Side-chain changes in a nanobody against a Streptomyces tetratricopeptide repeat protein

The target was a tetratricopeptide repeat protein from Streptomyces, or possibly one domain of it. Its site was a mostly helical surface with a short adjoining loop, and the binder was a nanobody of 126 residues. All structures and binding effects described here, however plausible, were predicted and not measured.

Target sequence: MIAQLQGDYQQAEDRYRASLTILVELGDRAGIARSYGQLGVLHTQQQGPADGVPYTLQALALELEVGRPPATSLFWLSRQRALLGDDAFRSLLDEQLPGQVVASIMEVTQPQDEPPPDDQSAAP

Starting nanobody: DVQLVESGGGLVQAGGSLRLSCAASGFTFSTANMYWGRQAPGKGREWVSGIDPVIGRTAYASSVKGRFTISRDNAKNTLYLQMNNLKPEDTALYYCVKARLRTTVENPSESDFGYWGQGTQVTVSS

Folding the sequences together gives this model.
């Protein structure tokens, strides 16, 4: 059972990575952001929030760059923060980002009870 | 604890080749942007090459493009740098770097570097 679940996650990851390669070749930046978001959700569910955060941050960065609403990425960062705790989450952000950006993310990812937006479901 | 252990450096004649390796541990290698950096005698540290963790997109400093090839093996947690057609100006201490997050692997600034290894010496004699 555990080995089969890991195989199912690997197949989903392989599909997202293949899609990402094509989207990069096409220059579809919105599609690239969605694929990073889906990888963020997948890794958060399979291996834990620490592994998902880097992918969700990539989705956020692209969403802001192309002017798309970042609501789904911020929701998943908030979920990852809740799962990790504030100190561990901040430490992961500090590894990846300058301090001003970390402070902004900490400000906007305060815990709230909101359902996830539908556009980044991790359904296979 | 992040650990980056470089190997494969040495003394080589101009025009020769070397392959550097970096064994990584203490973090999830498969999600990390990875760089090679170098420091020539009496100079500051310089970015050499980068590779992203997701699709393997690569980038190179203009001084090494066409001669150096970065690659990674996520299953072995290992980063590589194949250096061909080496020149005396390539003489430096070469570092494996766990980089910070970026949307591109090209032209990083100082703030984009994270953890540096101890380095492996490459000396190219004329």
């Amino acid at each position: 059972m555990i080995a089969q679940l890991q195989g199912d996650y690997q197949q989903a990851e392989d599909r997202y990575r293949a899609s990402l390669t094509i989207l990069v070749e096409l220059g579809d930046r919105a599609g690239i952001a969605r694929s990073y978001g889906q990888l963020g959700v997948l890794h958060t569910q399979q291996q834990g929030p620490a592994d998902g955060v880097p992918y969700t941050l990539q989705a956020l960065a692209l969403e802001l760059e192309v002017g798309r609403p970042p609501a789904t990425s911020l929701f998943w960062l908030s979920r990852q923060r809740a799962l990790l705790g504030d100190d561990a989450f901040r430490s992961l952000l500090d590894e990846q980002l300058p301090g001003q950006v970390v402070a902004s993310i900490m400000e906007v990812t305060q815990p709230q009870d909101e359902p996830p937006p539908d556009d980044q479901s991790a359904a296979p | 604890d992040v650990q980056l252990v470089e190997s494969g450096g040495g003394l080589v004649q101009a025009g020769g080749s070397l392959r550097l390796s970096c064994a990584a541990s203490g973090f999830t290698f498969s999600t990390a942007n990875m760089y090679w950096g170098r420091q020539a005698p009496g100079k500051g540290r310089e970015w050499v090459s980068g590779i992203d963790p997701v699709i393997g997109r690569t980038a190179y400093a203009s001084s090494v493009k066409g001669r150096f090839t970065i690659s990674r093996d996520n299953a072995k947690n290992t980063l590589y740098l194949q250096m061909n057609n080496l020149k005396p100006e390539d003489t430096a201490l070469y570092y494996c770097v766990k980089a910070r997050l970026r949307t591109t692997v090209e032209n990083p600034s100082e703030s984009d570097f994270g953890y540096w290894g101890q380095g492996t010496q490459v000396t190219v004699s004329s």

Residues were numbered sequentially along each chain, without an antibody scheme. In the starting model, the nanobody's CDR1 loop lay against target D51, P54 and Y55, while CDR2 met target R17, L20, V24, Y36 and Y55. CDR3 bridged the target helix around Q58 and the stretch from E95 to L97. This design served as the current lead at the outset.

Trial 1 changed R to N at position 57, A to W at 99 and T to N at 103. The variant was predicted to bind less tightly than the current lead. Binder R57 and A99 had only grazed target V24 and Q96, respectively, while T103 had rested against target A61. The variant could not be placed reliably, and these modest contacts did not explain the decline.

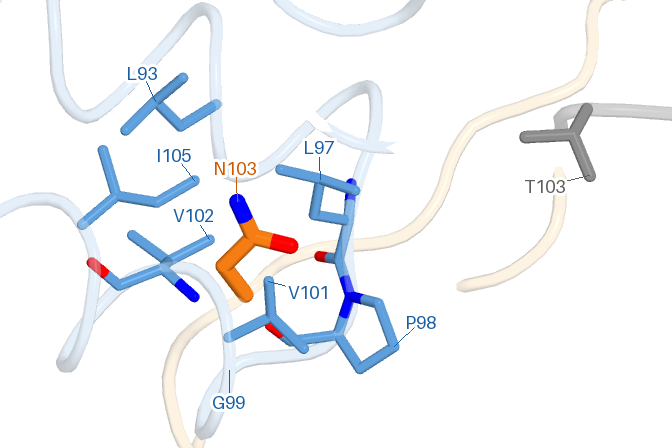
T to N at position 103, overlaid on the earlier pose near target L97, P98 and V101, with the old side chain gray, the new one orange and target residues blue. In every panel, a dashed line is a polar contact in that particular model; the text follows the consensus of the predictions, so the two can differ.

Trial 2 changed V to W at position 54, I to W at 55 and R to L at 102. Once these changes were made, the modelled interaction was undermined. Binder V54 and I55 had fitted against a patch including target L20, V24 and Y36, and R102 had made a backbone hydrogen bond to target Q58. No dependable pose emerged, perhaps because adjacent tryptophans were too bulky for that patch.

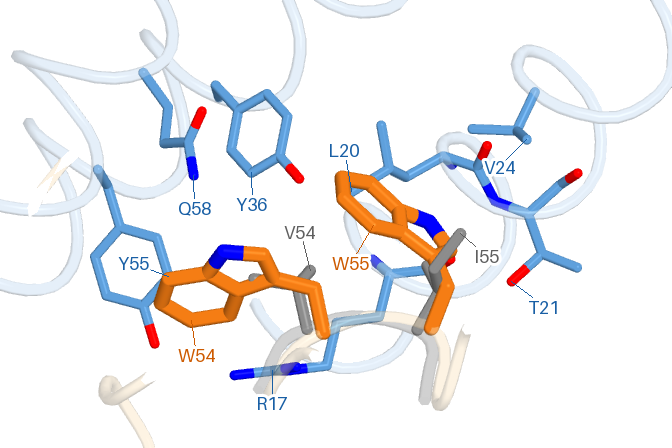
V to W at position 54 and I to W at 55, overlaid on the earlier pose beside target R17, L20, V24 and Y36.

Trial 3 changed only L to T at position 101, and weaker binding was computed. Binder L101 had nestled among target L57, Q58, Q96 and L97, with backbone hydrogen bonds to Q96. The variant's placement was uncertain, but the shorter, more polar threonine probably buried less hydrophobic surface.

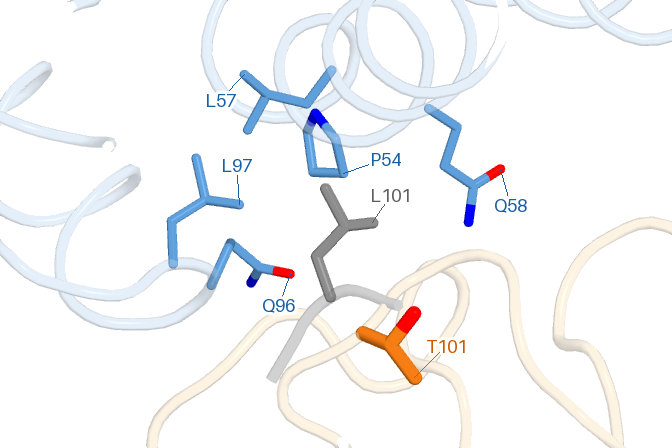
L to T at position 101, with target L57, Q58, Q96 and L97.

Trial 4 changed T to S at position 28, R to H at 57 and K to G at 98. For this combination, predicted binding was lower. Binder T28 had hydrogen-bonded to target D51, and binder K98 had formed a salt bridge with target E95. Glycine could not supply that charge, a plausible cost, although no trustworthy pose was available to support this reading.

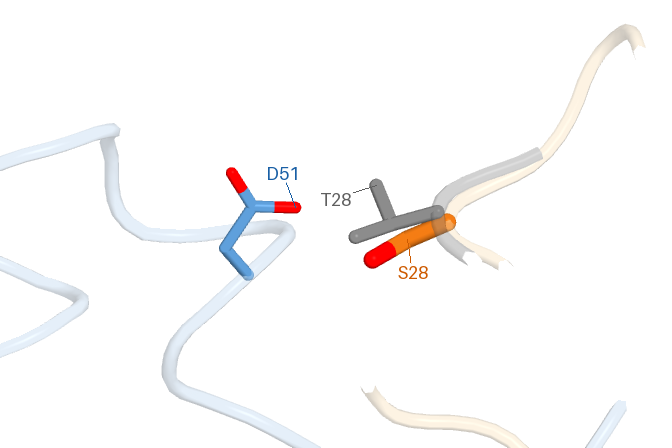
T to S at position 28, overlaid on the earlier pose beside target D51.

Trial 5 changed T to I at position 31 and V to L at 54. The complex was predicted to be less tight than that of the current lead. Binder T31 had lain against target P54 and Y55, and binder V54 had also touched Y55. The variant found no well-defined position, suggesting that at least one of the larger side chains fitted poorly.

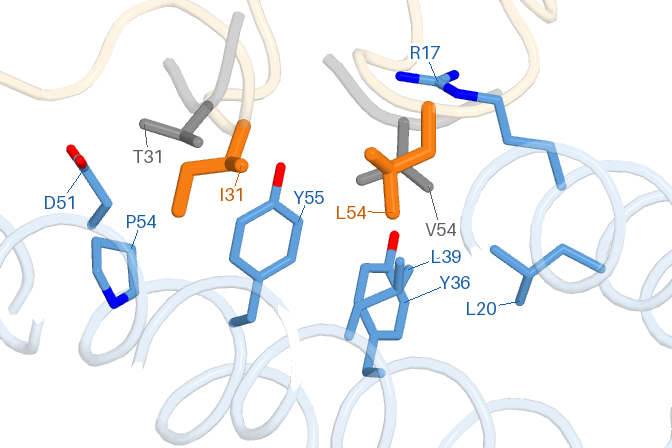
T to I at position 31 and V to L at 54, with target R17, Y36, P54 and Y55.

Trial 6 changed R to T at position 100 and L to Q at 101. With both in place, the computed interaction was weakened. Binder R100 had leaned on target E95 and Q96, and binder L101 had reached target L57 and L97. The new contacts could not be established, but shortening one side chain and making the other polar may have left this surface poorly covered.

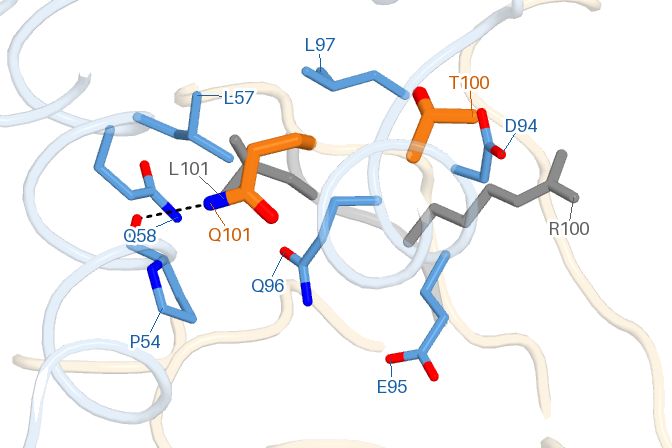
R to T at position 100 and L to Q at 101, with target L57, E95, Q96 and L97.

Trial 7 changed V to T at position 54, R to W at 100 and L to T at 101. Tighter binding was computed, and the variant became the current lead. Binder W100 spread across target Q96, L97 and P98, where arginine had met E95 and Q96. Binder T101 gave up target L57 and L97 but kept the backbone pairing with Q96 and added side-chain hydrogen bonds to it. Binder T54 retained target R17 and Y36 while losing L20 and Y55, and binder F27 gained contact with target E95. Since T101 alone had been unfavorable, its effect apparently depended on the accompanying changes, possibly the broad tryptophan ring on the target loop.

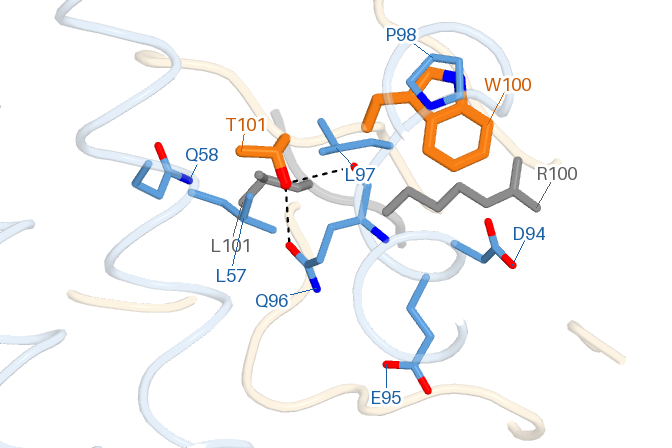
R to W at position 100 and L to T at 101, with target Q58, Q96, L97 and P98.

Trial 8 changed T to Q at position 103, for which expected binding was lower. In the current lead, binder T103 had touched target L62 and hydrogen-bonded to target E65. Glutamine made no lasting contact, and binder F27 lost target E95. The short threonine probably held its methyl and hydroxyl groups against the helix in a way the flexible glutamine could not match.

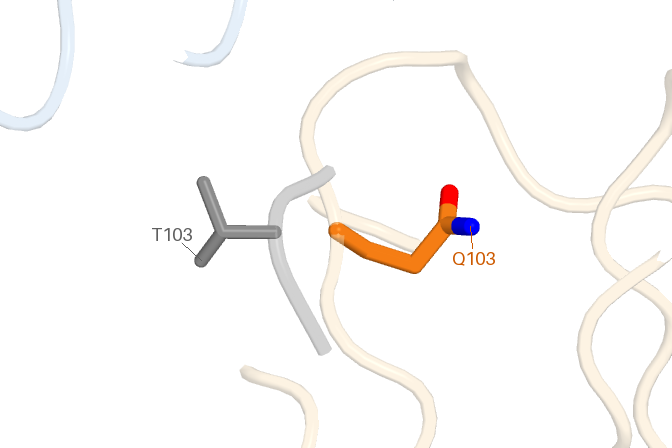
T to Q at position 103, with the old binder overlaid on the new pose and no target residue near enough to draw.

Trial 9 changed I to V at position 55. The variant was modelled as binding less tightly than the current lead. Binder I55 had contacted target L20, T21 and V24, whereas valine reached only T21 and V24. Being one carbon shorter, it apparently left the hydrophobic patch underfilled.

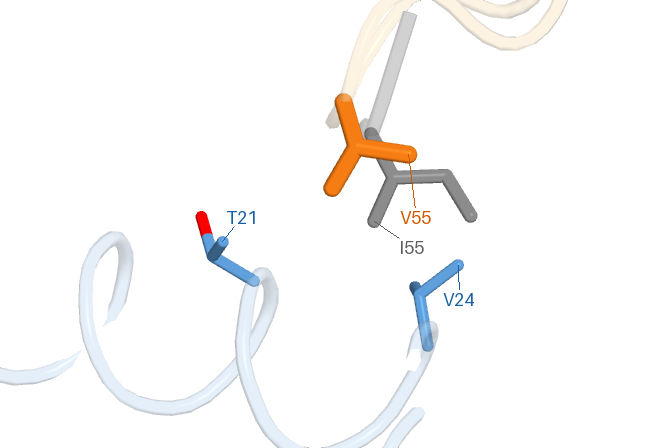
I to V at position 55 beside target T21 and V24, with the old binder overlaid on the new pose.

Trial 10 changed D to G at position 52, R to S at 57 and T to I at 103. Once these were made, the predicted interaction was severely undermined. Binder D52 had brushed target Y36, and binder R57 had rested on target V24. Isoleucine lacked the hydroxyl through which binder T103 had bonded to target E65, and glycine may have loosened CDR2. The variant had no reliable placement, and these effects could not be separated.

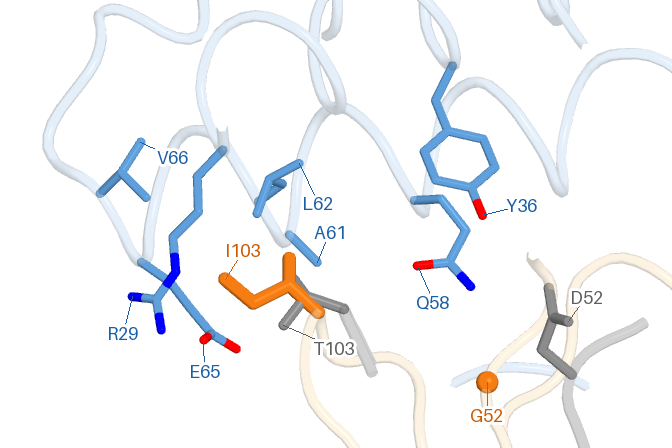
D to G at position 52 and T to I at 103, with target Y36, L62 and E65.

Trial 11 changed F to N at position 27. Much tighter binding was computed, and this variant became the current lead. Phenylalanine had simply lain against target E95, whereas binder N27 hydrogen-bonded to it through both backbone and side chain. Target E95 also gained a contact with binder V2 and a salt bridge with binder K98. Binder T28 reached target Q96, although T101 lost a hydrogen bond to that residue. A small amide probably suited the glutamate better than an aromatic ring and let neighboring groups close around it.

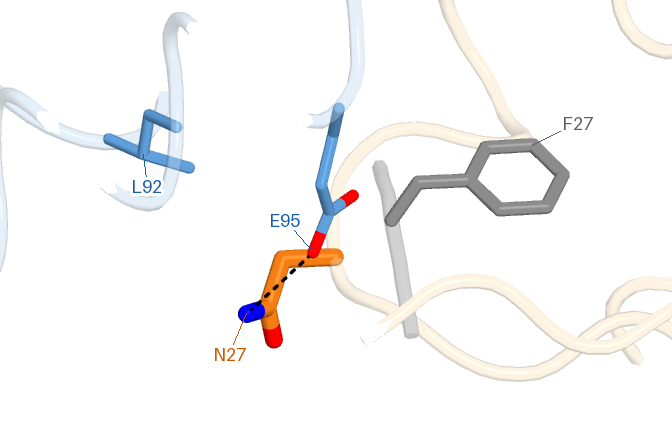
F to N at position 27 beside target L92 and E95, with the old binder overlaid on the new pose.

Trial 12 changed T to S at position 54, K to R at 98 and R to P at 102. For this set, predicted binding was far lower. Binder S54 kept the backbone hydrogen bond to target R17 but lost threonine's packing against R17 and L20. Binder P102 touched target A61 in place of arginine's salt bridge with target E65, and binder T101 lost its side-chain bond to the target Q96 backbone. Binder R98 preserved lysine's interactions with target E95, so the other two changes were the likelier causes.

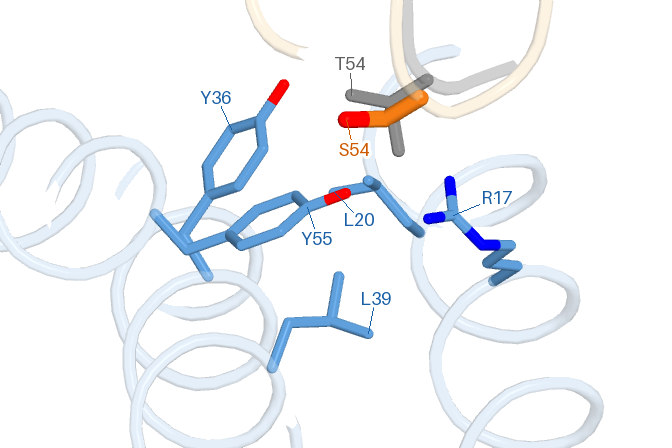
T to S at position 54, with target R17, L20, Y36 and Y55.

Trial 13 changed T to W at position 54, W to L at 100 and T to W at 101. The complex was predicted to be far less tight than that of the current lead. Binder T54 had sat against target R17 and L20, and binder T101 against target L57 and Q58. No clear pose was obtained. Tryptophans may have crowded both places, while leucine at 100 probably covered less of the target loop.

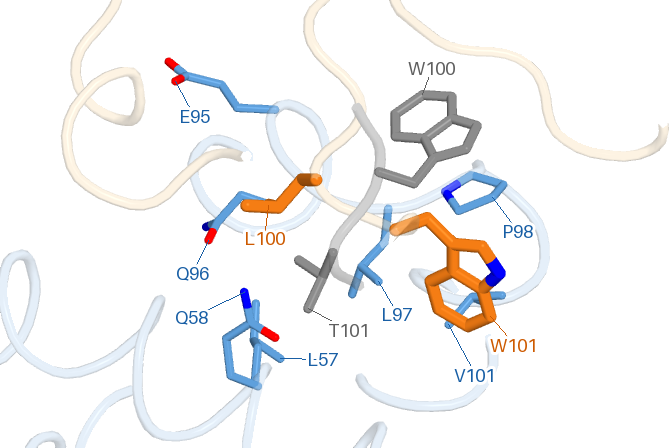
W to L at position 100 and T to W at 101, overlaid on the earlier pose beside target L57, Q58, Q96 and P98.

Trial 14 changed D to F at position 52 and K to R at 98. With these changes, the modelled interaction was strengthened, and the variant became the current lead. Binder F52 made no persistent contact where aspartate had skimmed target Y36, and binder R98 lay against target E95 without lysine's salt bridge or hydrogen bond. Binder T28 gained target P54, while binder T54 gained target Y55 and a hydrogen bond to Q58 but lost packing against R17. Binder N27 lost its side-chain bond to target E95, and binder I55 lost target T21. The changed residues' own contacts did not explain the gain, which may have reflected a resettling of the interface.

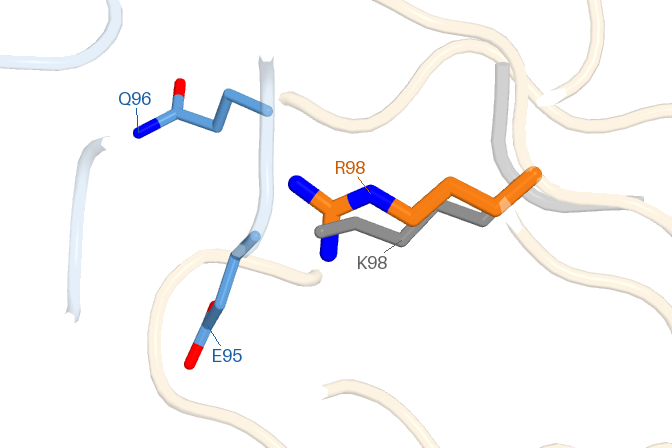
K to R at position 98, with target E95 and Q96.

Trial 15 changed R to H at position 57 and W to Y at 100. Far weaker binding was computed. Binder H57 lost arginine's glancing contacts with target T21, V24 and E25, and binder R98 no longer rested on target E95. Binder Y100 still met target Q96, L97 and P98. Its smaller ring may have covered them less fully, but the contacts did not readily account for so large a decline.

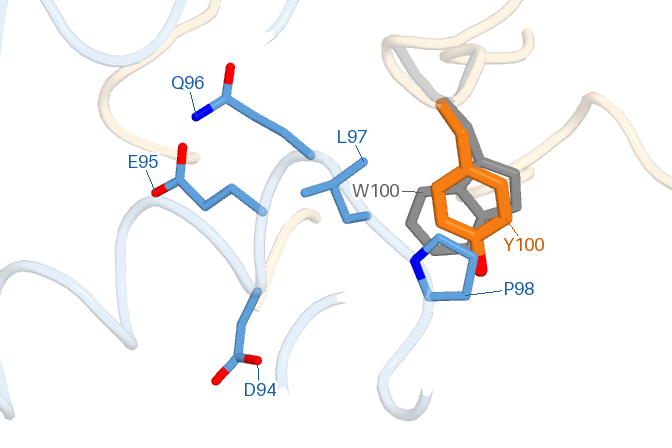
W to Y at position 100, with target E95, Q96, L97 and P98.

The best design came from trial 14 and was predicted to bind far more tightly than the start, with a confidently modelled interface. It carried F to N at position 27, D to F at 52, V to T at 54, K to R at 98, R to W at 100 and L to T at 101.

Final nanobody: DVQLVESGGGLVQAGGSLRLSCAASGNTFSTANMYWGRQAPGKGREWVSGIFPTIGRTAYASSVKGRFTISRDNAKNTLYLQMNNLKPEDTALYYCVRAWTRTTVENPSESDFGYWGQGTQVTVSS

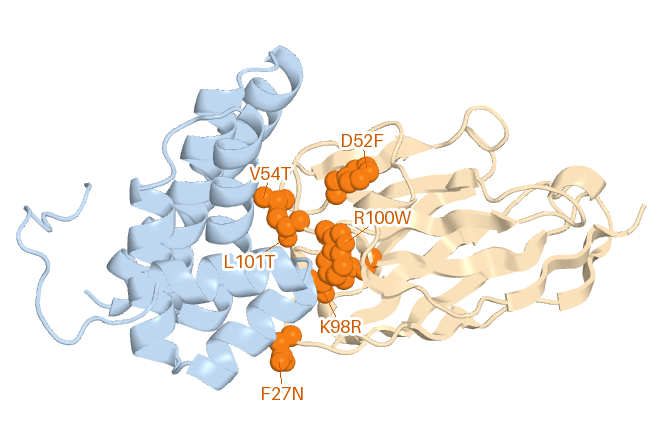
The final complex, with the target pale blue, the binder pale orange and side chains that differ from the start as orange spheres.

Overall, the predictions favored a binder that enclosed the target stretch from E95 to P98 while holding the neighboring helices. Around target E95, they preferred a small polar amide at binder position 27, the clearest single gain, alongside a long basic residue at 98. They favored tryptophan at binder position 100 over the target loop, with threonine at 101 bonded to the target Q96 backbone and a compact, branched threonine at 54, although these three improved the design as a set. On the helices, they preferred isoleucine at binder position 55 to reach target L20 and V24, and threonine at 103 beside target L62. Phenylalanine at binder position 52 was retained without an evident role. Single changes argued against valine at 55, glutamine at 103 and threonine at 101 on its own. Combined changes argued, less directly, against bulky residues or serine at 54, glycine at 52 or 98, tryptophan at 101, smaller substitutes for W100, and replacing binder R57 or R102.